# Side-chain changes in a minibinder for a cold-shock protein

The starting design is a helical minibinder of 75 residues with no reliably predicted position on its target, a protein of the cold-shock DNA-binding family from Actinomycetes (the sequence may cover just one domain).

Starting design: FPSAKELDKTYDLAKKALKEIKKDPSKIKEIVEKLKKIPSVKPKTIEFNRKIVSDPNASSKKQLNALHQLLFLLQ

Target: MGRAAQTGAMANGTVKFFDAERGWGAVSSPELPHGRDAWVHFSMIEMDGFRSLEAGDRVEFGFEEGPQDGYSFRVTRLRRL

Co-folded model of the target and the binder:
């Protein structure tokens, strides 16, 4: 397996839900194991002004493995497609 | 990363603050002035979210979300 750092670490996914009042939600992606979702906080959304998402939004996101409020993955950066 | 506990705390503060701002709209100014003193907080972010909080045509949910984002930045 060669080094893949030059291809980036971004995954494609879909917003499963986003609770705009609490400022967090979940992203699903075929690139996540076993149908697990990645937790996303509004601060990880790459946009100006008010940062929010809607269920069904298509996104490109980076993530890392780690415990976050019952999730095993958390978004480290995200932009809407 | 913010924990769920930190988010819940700021969310609860935003709920209380929004009730006070609806009673006295000038109270948003204190929050804005505190944010302006934080160098990492961009003026565009402050202005956009403040406008939502103060918009009488915005839903209460949208106002709460914008205020939550402003209060999160004060942490």
């Amino acid at each position: 397996m060669g080094r893949a750092a030059q291809t980036g670490a971004m995954a494609n996914g879909t917003v499963k839900f986003f609770d705009a009042e609490r400022g967090w939600g979940a992203v699903s992606s075929p690139e996540l194991p076993h149908g697990r979702d990645a937790w996303v906080h509004f601060s990880m959304i790459e946009m100006d002004g008010f940062r929010s998402l809607e269920a069904g939004d298509r996104v490109e996101f980076g993530f890392e493995e780690g415990p976050q409020d019952g999730y095993s993955f958390r978004v480290t950066r995200l932009r809407r497609l | 990363f913010p924990s769920a506990k930190e988010l819940d705390k700021t969310y609860d503060l935003a709920k209380k603050a929004l009730k006070e701002i609806k009673k006295d709209p000038s109270k948003i100014k204190e929050i804005v002035e505190k944010l302006k003193k934080i160098p990492s907080v961009k003026p565009k972010t402050i202005e956009f979210n403040r406008k939502i909080v103060s918009d009488p045509n915005a839903s209460s949910k949208k106002q709460l979300n914008a205020l939550h984002q402003l209060l999160f930045l004060l942490q």

All structures and effects on binding here come from computational prediction, and none is measured. Each candidate makes one change to the binder and is compared with the working design, the best one so far.

## Q69I

Problem: What happens when Q69, in the binder's fourth helix, becomes a nonpolar isoleucine?

Solution: With Q69I, predicted affinity decreases. The change replaces an amide capable of hydrogen bonding with a branched hydrocarbon, but neither version is placed reliably enough to tie the loss to a contact.

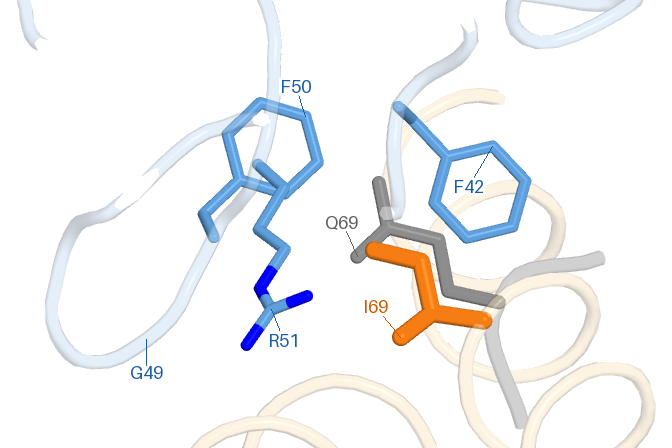
Q69I is shown with the old side chain in gray, the new one in orange and target residues F42, G49, F50 and R51 in blue. Only one of the repeated predictions is pictured each time, with dashes for its possible hydrogen bonds; the text follows the consensus of the predictions, so the two can differ.

## Q69S

Problem: How does a small, polar serine fare at the same position?

Solution: Q69S is inferior to the starting design by the score. Polarity alone seems insufficient to replace glutamine, although the binder's position is too uncertain to show why.

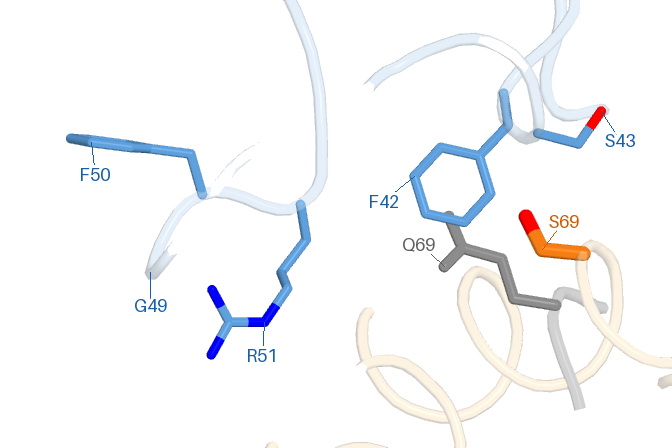
Q69S appears with target residues F42, S43, G49, F50 and R51.

## F72W

Problem: What follows from enlarging F72, also in the fourth helix, to tryptophan?

Solution: F72W leaves predicted affinity about the same. The binder has no dependable placement with either aromatic side chain, and the change is not kept.

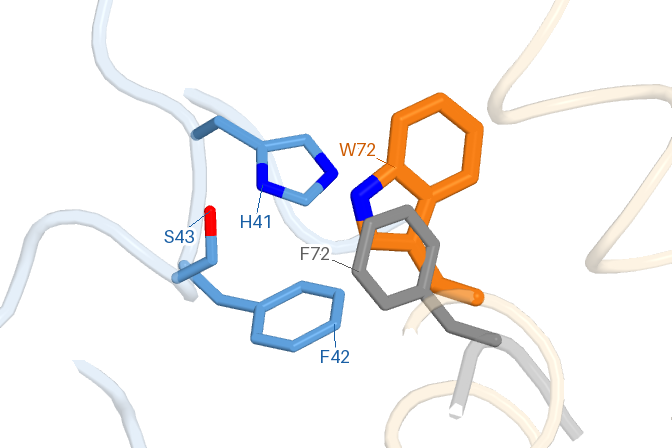
F72W is drawn beside target residues H41, F42 and S43.

## Q69E

Problem: Glutamate has nearly the shape of glutamine but carries a negative charge. What does it do at binder position 69?

Solution: The predicted effect of Q69E is negative. There are no trustworthy contacts to interpret, but with isoleucine, serine and glutamate all falling short, a reasonable inference is that the neutral amide matters.

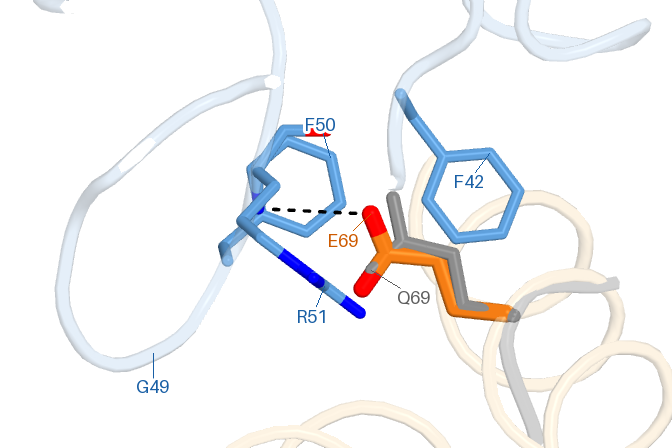
Q69E is shown with F42, G49, F50 and R51 of the target.

## S3K

Problem: What if S3, in the binder's opening loop, becomes a long, positively charged lysine?

Solution: S3K is about level with the starting design by the score. How the binder sits remains unresolved, and serine stays.

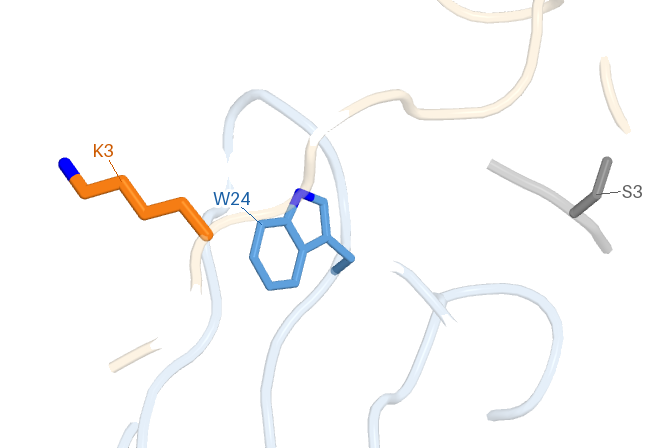
S3K is shown near target W24, with the old binder laid onto the new pose.

## F1I

Problem: How does the binder respond when its first residue trades an aromatic ring for isoleucine?

Solution: The predicted effect of F1I is neutral, and F1 is retained. Since neither version has a clear binding mode, this says little about what the ring might do in a formed interface.

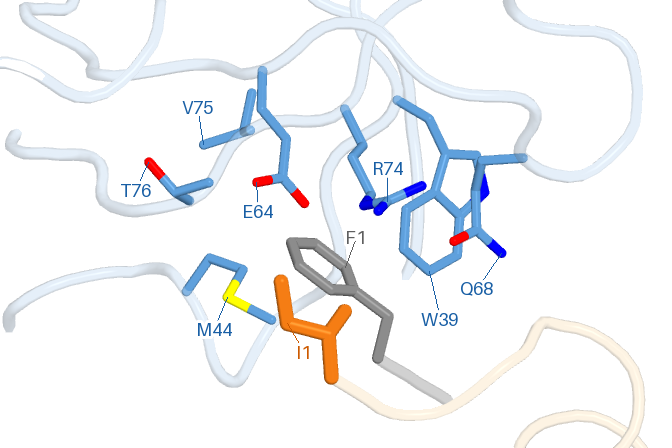
F1I appears among target residues W39, M44, E64, Q68, R74, V75 and T76.

## Y11H

Problem: What comes of replacing Y11, in the binder's first helix, with the smaller ring of histidine?

Solution: Predicted affinity hardly moves with Y11H. The placement is still uncertain, so contacts offer no explanation, and the starting sequence remains the working design.

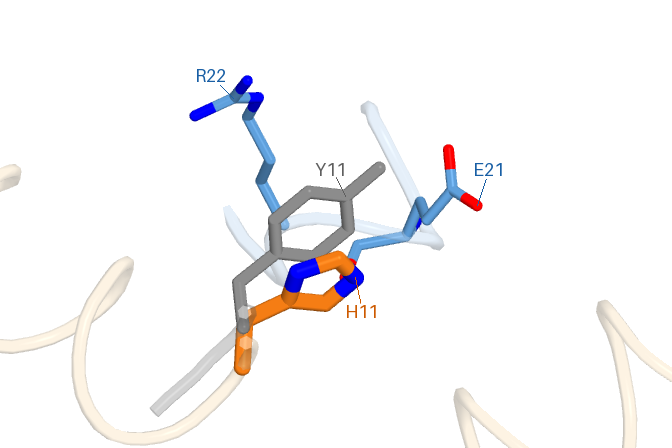
Y11H is drawn with target residues E21 and R22.

## F48V

Problem: What happens when the bulky F48 in the binder's third helix shrinks to valine?

Solution: With F48V, predicted affinity increases. The binder now takes a well-defined position, with V48 resting against target G49. Glycine has no side chain, so a partner can come very close to this target loop. Phenylalanine may be too large to allow that approach, though its own contacts cannot be read from the earlier, uncertain structure. This candidate becomes the working design.

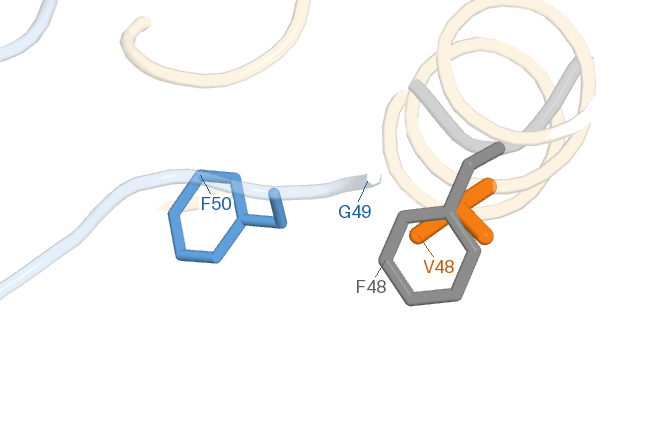
F48V is shown beside target residues G49 and F50.

## P2K

Problem: With V48 in place, what does a flexible lysine do in place of the rigid P2 in the binder's opening loop?

Solution: P2K makes no appreciable difference to predicted affinity. Both versions form a backbone hydrogen bond to target Q68, which plausibly explains why the side chain matters little in this arrangement. Proline stays.

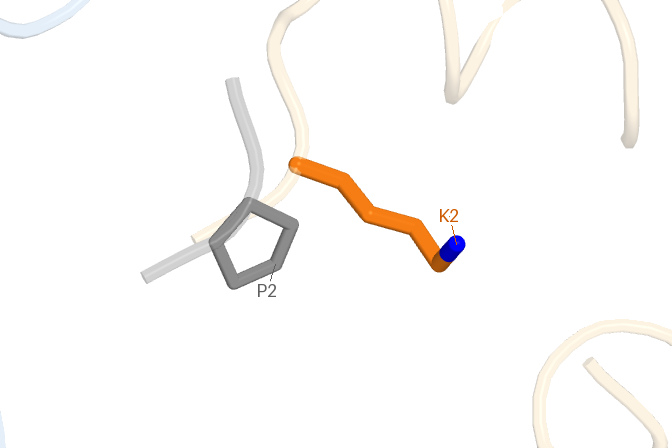
P2K is shown with no target residue close enough to be drawn.

## F72Y

Problem: What is the effect of adding a hydroxyl to the binder's F72 ring?

Solution: F72Y roughly ties the working design by the score. Phenylalanine lies against target H41, F42 and S43, while tyrosine keeps H41 and F42 and loses S43. The shared packing against aromatic residues appears to be the important part, and the change is not adopted.

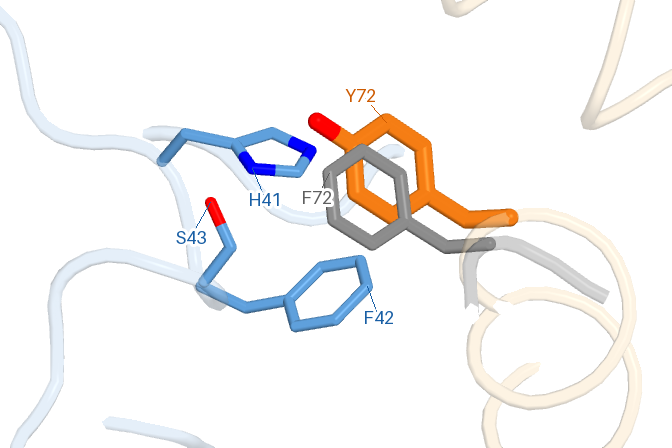
F72Y appears with target residues H41, F42 and S43.

## L7W

Problem: How does tryptophan fare in place of L7, in the binder's first helix?

Solution: The predicted effect of L7W is negative. Leucine nestles against target W39 and H41, both on a strand, whereas with tryptophan the binder can no longer be placed reliably. The large double ring probably does not fit the space that leucine occupies.

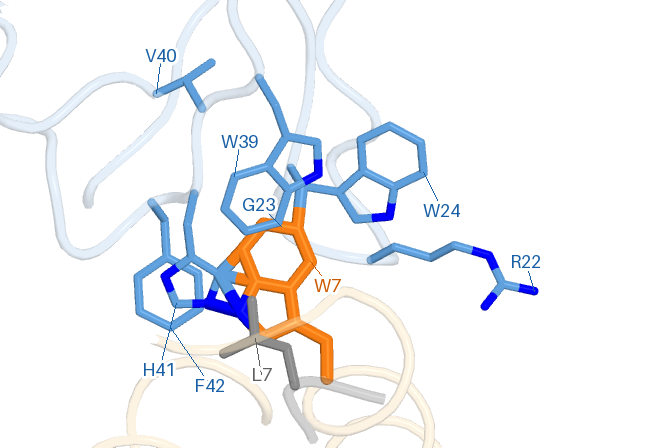
L7W is drawn among target residues including R22, W24, W39 and H41.

## F72P

Problem: What if proline takes the place of F72 in the binder's fourth helix?

Solution: Predicted affinity decreases with F72P. The defined arrangement, in which F72 meets target H41, F42 and S43, gives way to an uncertain one. Proline removes the aromatic ring and also lacks the backbone NH that a helix uses for hydrogen bonding. Either could be responsible, and this candidate does not separate them.

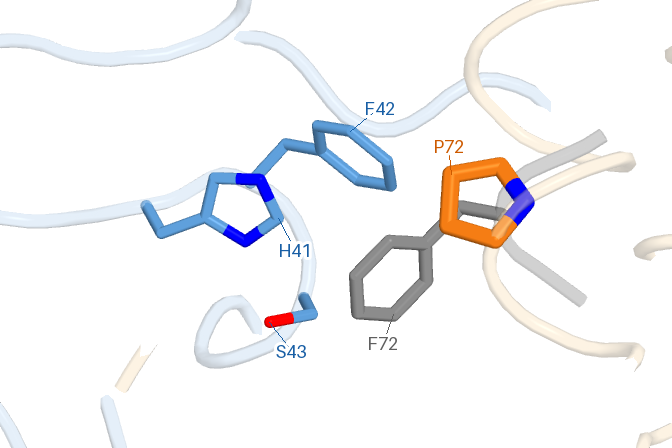
F72P is shown with H41, F42 and S43 of the target.

## Y11F

Problem: What happens when the binder's Y11 keeps its ring but has no hydroxyl?

Solution: Y11F has a neutral predicted effect. Tyrosine lies along target E21 and R22 and hydrogen bonds to E21. Phenylalanine preserves the packing without the bond, suggesting that the bond adds little, perhaps because water can satisfy the glutamate equally well. The working design keeps Y11.

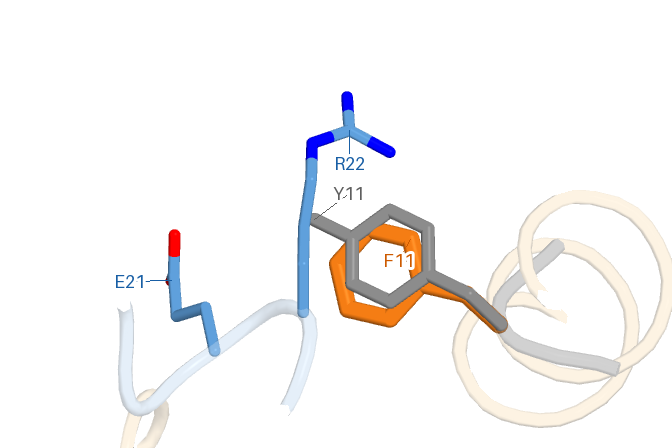
Y11F appears beside target residues E21 and R22.

## L7I

Problem: Isoleucine has the same atoms as leucine but branches nearer the backbone. What does it do at binder position 7?

Solution: L7I is superior by the score. Isoleucine retains leucine's contacts with target W39 and H41 and also reaches R22. Elsewhere, binder P2 comes against target W39, while binder A4 loses contact with target D69. Together with the tryptophan result, this suggests that the site rewards shape over bulk, with isoleucine letting the neighboring loop settle differently. L7I joins F48V in the working design.

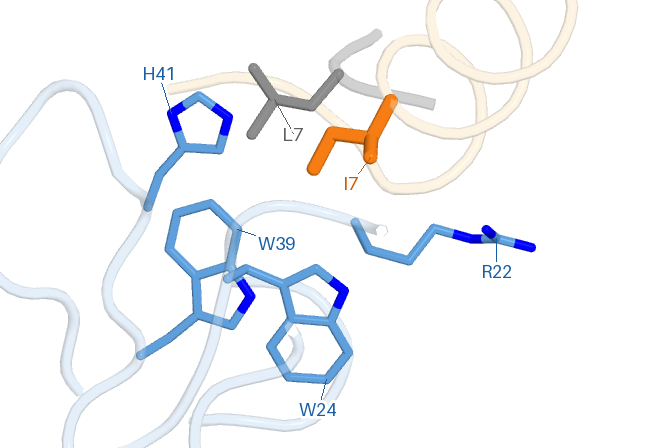
L7I is drawn with target residues R22, W24, W39 and H41.

## P2H

Problem: In the design that now carries I7, how does histidine compare with proline at binder position 2?

Solution: P2H is inferior by the score. The backbone hydrogen bond to target Q68 survives, but proline's packing against W39 and H41 disappears, and binder I7 loses touch with target R22. New contacts, from binder A4 to target D69 and from binder N65 to target A20, including a hydrogen bond to the A20 backbone, apparently do not compensate.

Why is lysine tolerated earlier? That comparison uses the L7 design, where proline has no such packing to lose. The cost of replacing P2 may therefore depend on its neighbors, although lysine and histidine are not compared in the same design.

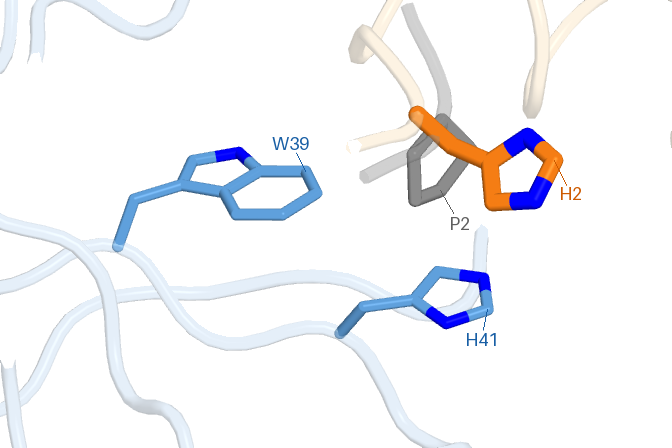
P2H is shown beside target residues W39 and H41.

## N65A

Problem: What follows when the polar N65, in the binder's fourth helix, is shortened to alanine?

Solution: With N65A, predicted affinity increases greatly. Asparagine touches target E21 and F50, whereas alanine sits against A20 and F50. Binder K62 and A66 now meet F50 as well. The gain comes despite the loss of a hydrogen bond from binder T45 to the backbone of target G49, and of a salt bridge between binder K61 and target E21.

A likely reading is that the small methyl group lets the helix close around the F50 ring without burying a polar amide. Alanine's preference for helices may also help. The change is kept.

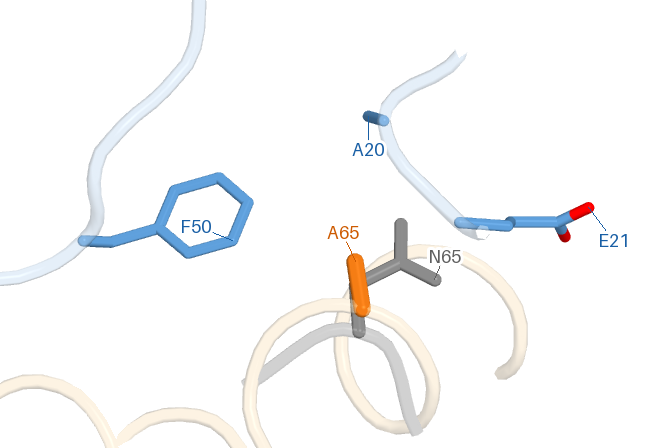
N65A appears with target residues A20, E21 and F50.

## The design with L7I, F48V and N65A

The best design of the series carries L7I, F48V and N65A. It is far superior to the start by the score, and its interface is predicted with confidence.

Final design: FPSAKEIDKTYDLAKKALKEIKKDPSKIKEIVEKLKKIPSVKPKTIEVNRKIVSDPNASSKKQLAALHQLLFLLQ

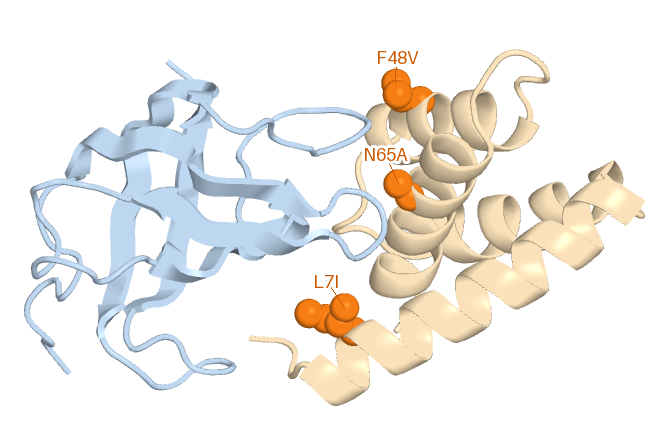
The whole final complex is shown with the target in pale blue, the binder in pale orange and the side chains that differ from the start as orange spheres.

## What does this target want from a binder?

At the target's G49 and F50 loop, the predictions favor compact nonpolar side chains: valine over phenylalanine at binder position 48, and alanine over asparagine at 65. Binder N49, I52, K62 and A66 also gather around F50, and N49 hydrogen bonds to the backbone of target G49. Binder Q69 touches target F42, F50 and R51 and hydrogen bonds to the R51 backbone. That role fits the preference for glutamine over isoleucine, serine and glutamate, though those comparisons come from designs of uncertain placement.

At the target's aromatic surface, the predictions favor isoleucine at binder position 7, which in the final design meets R22, W24, W39 and H41, supported by proline at position 2. Position 72 suits an aromatic ring against target H41 and F42, and position 11 accepts tyrosine or phenylalanine along target E21 and R22. Binder F1 covers a patch around target W39 and M44, and salt bridges join binder D8 to target R22 and binder K42 to target D48, but no candidate tests their worth in the formed interface.

The predictions disfavor large rings at binder positions 7 and 48, proline at 72, and histidine at 2 alongside I7. Overall, they favor side chains sized to let the binder lie close against the target's aromatic residues.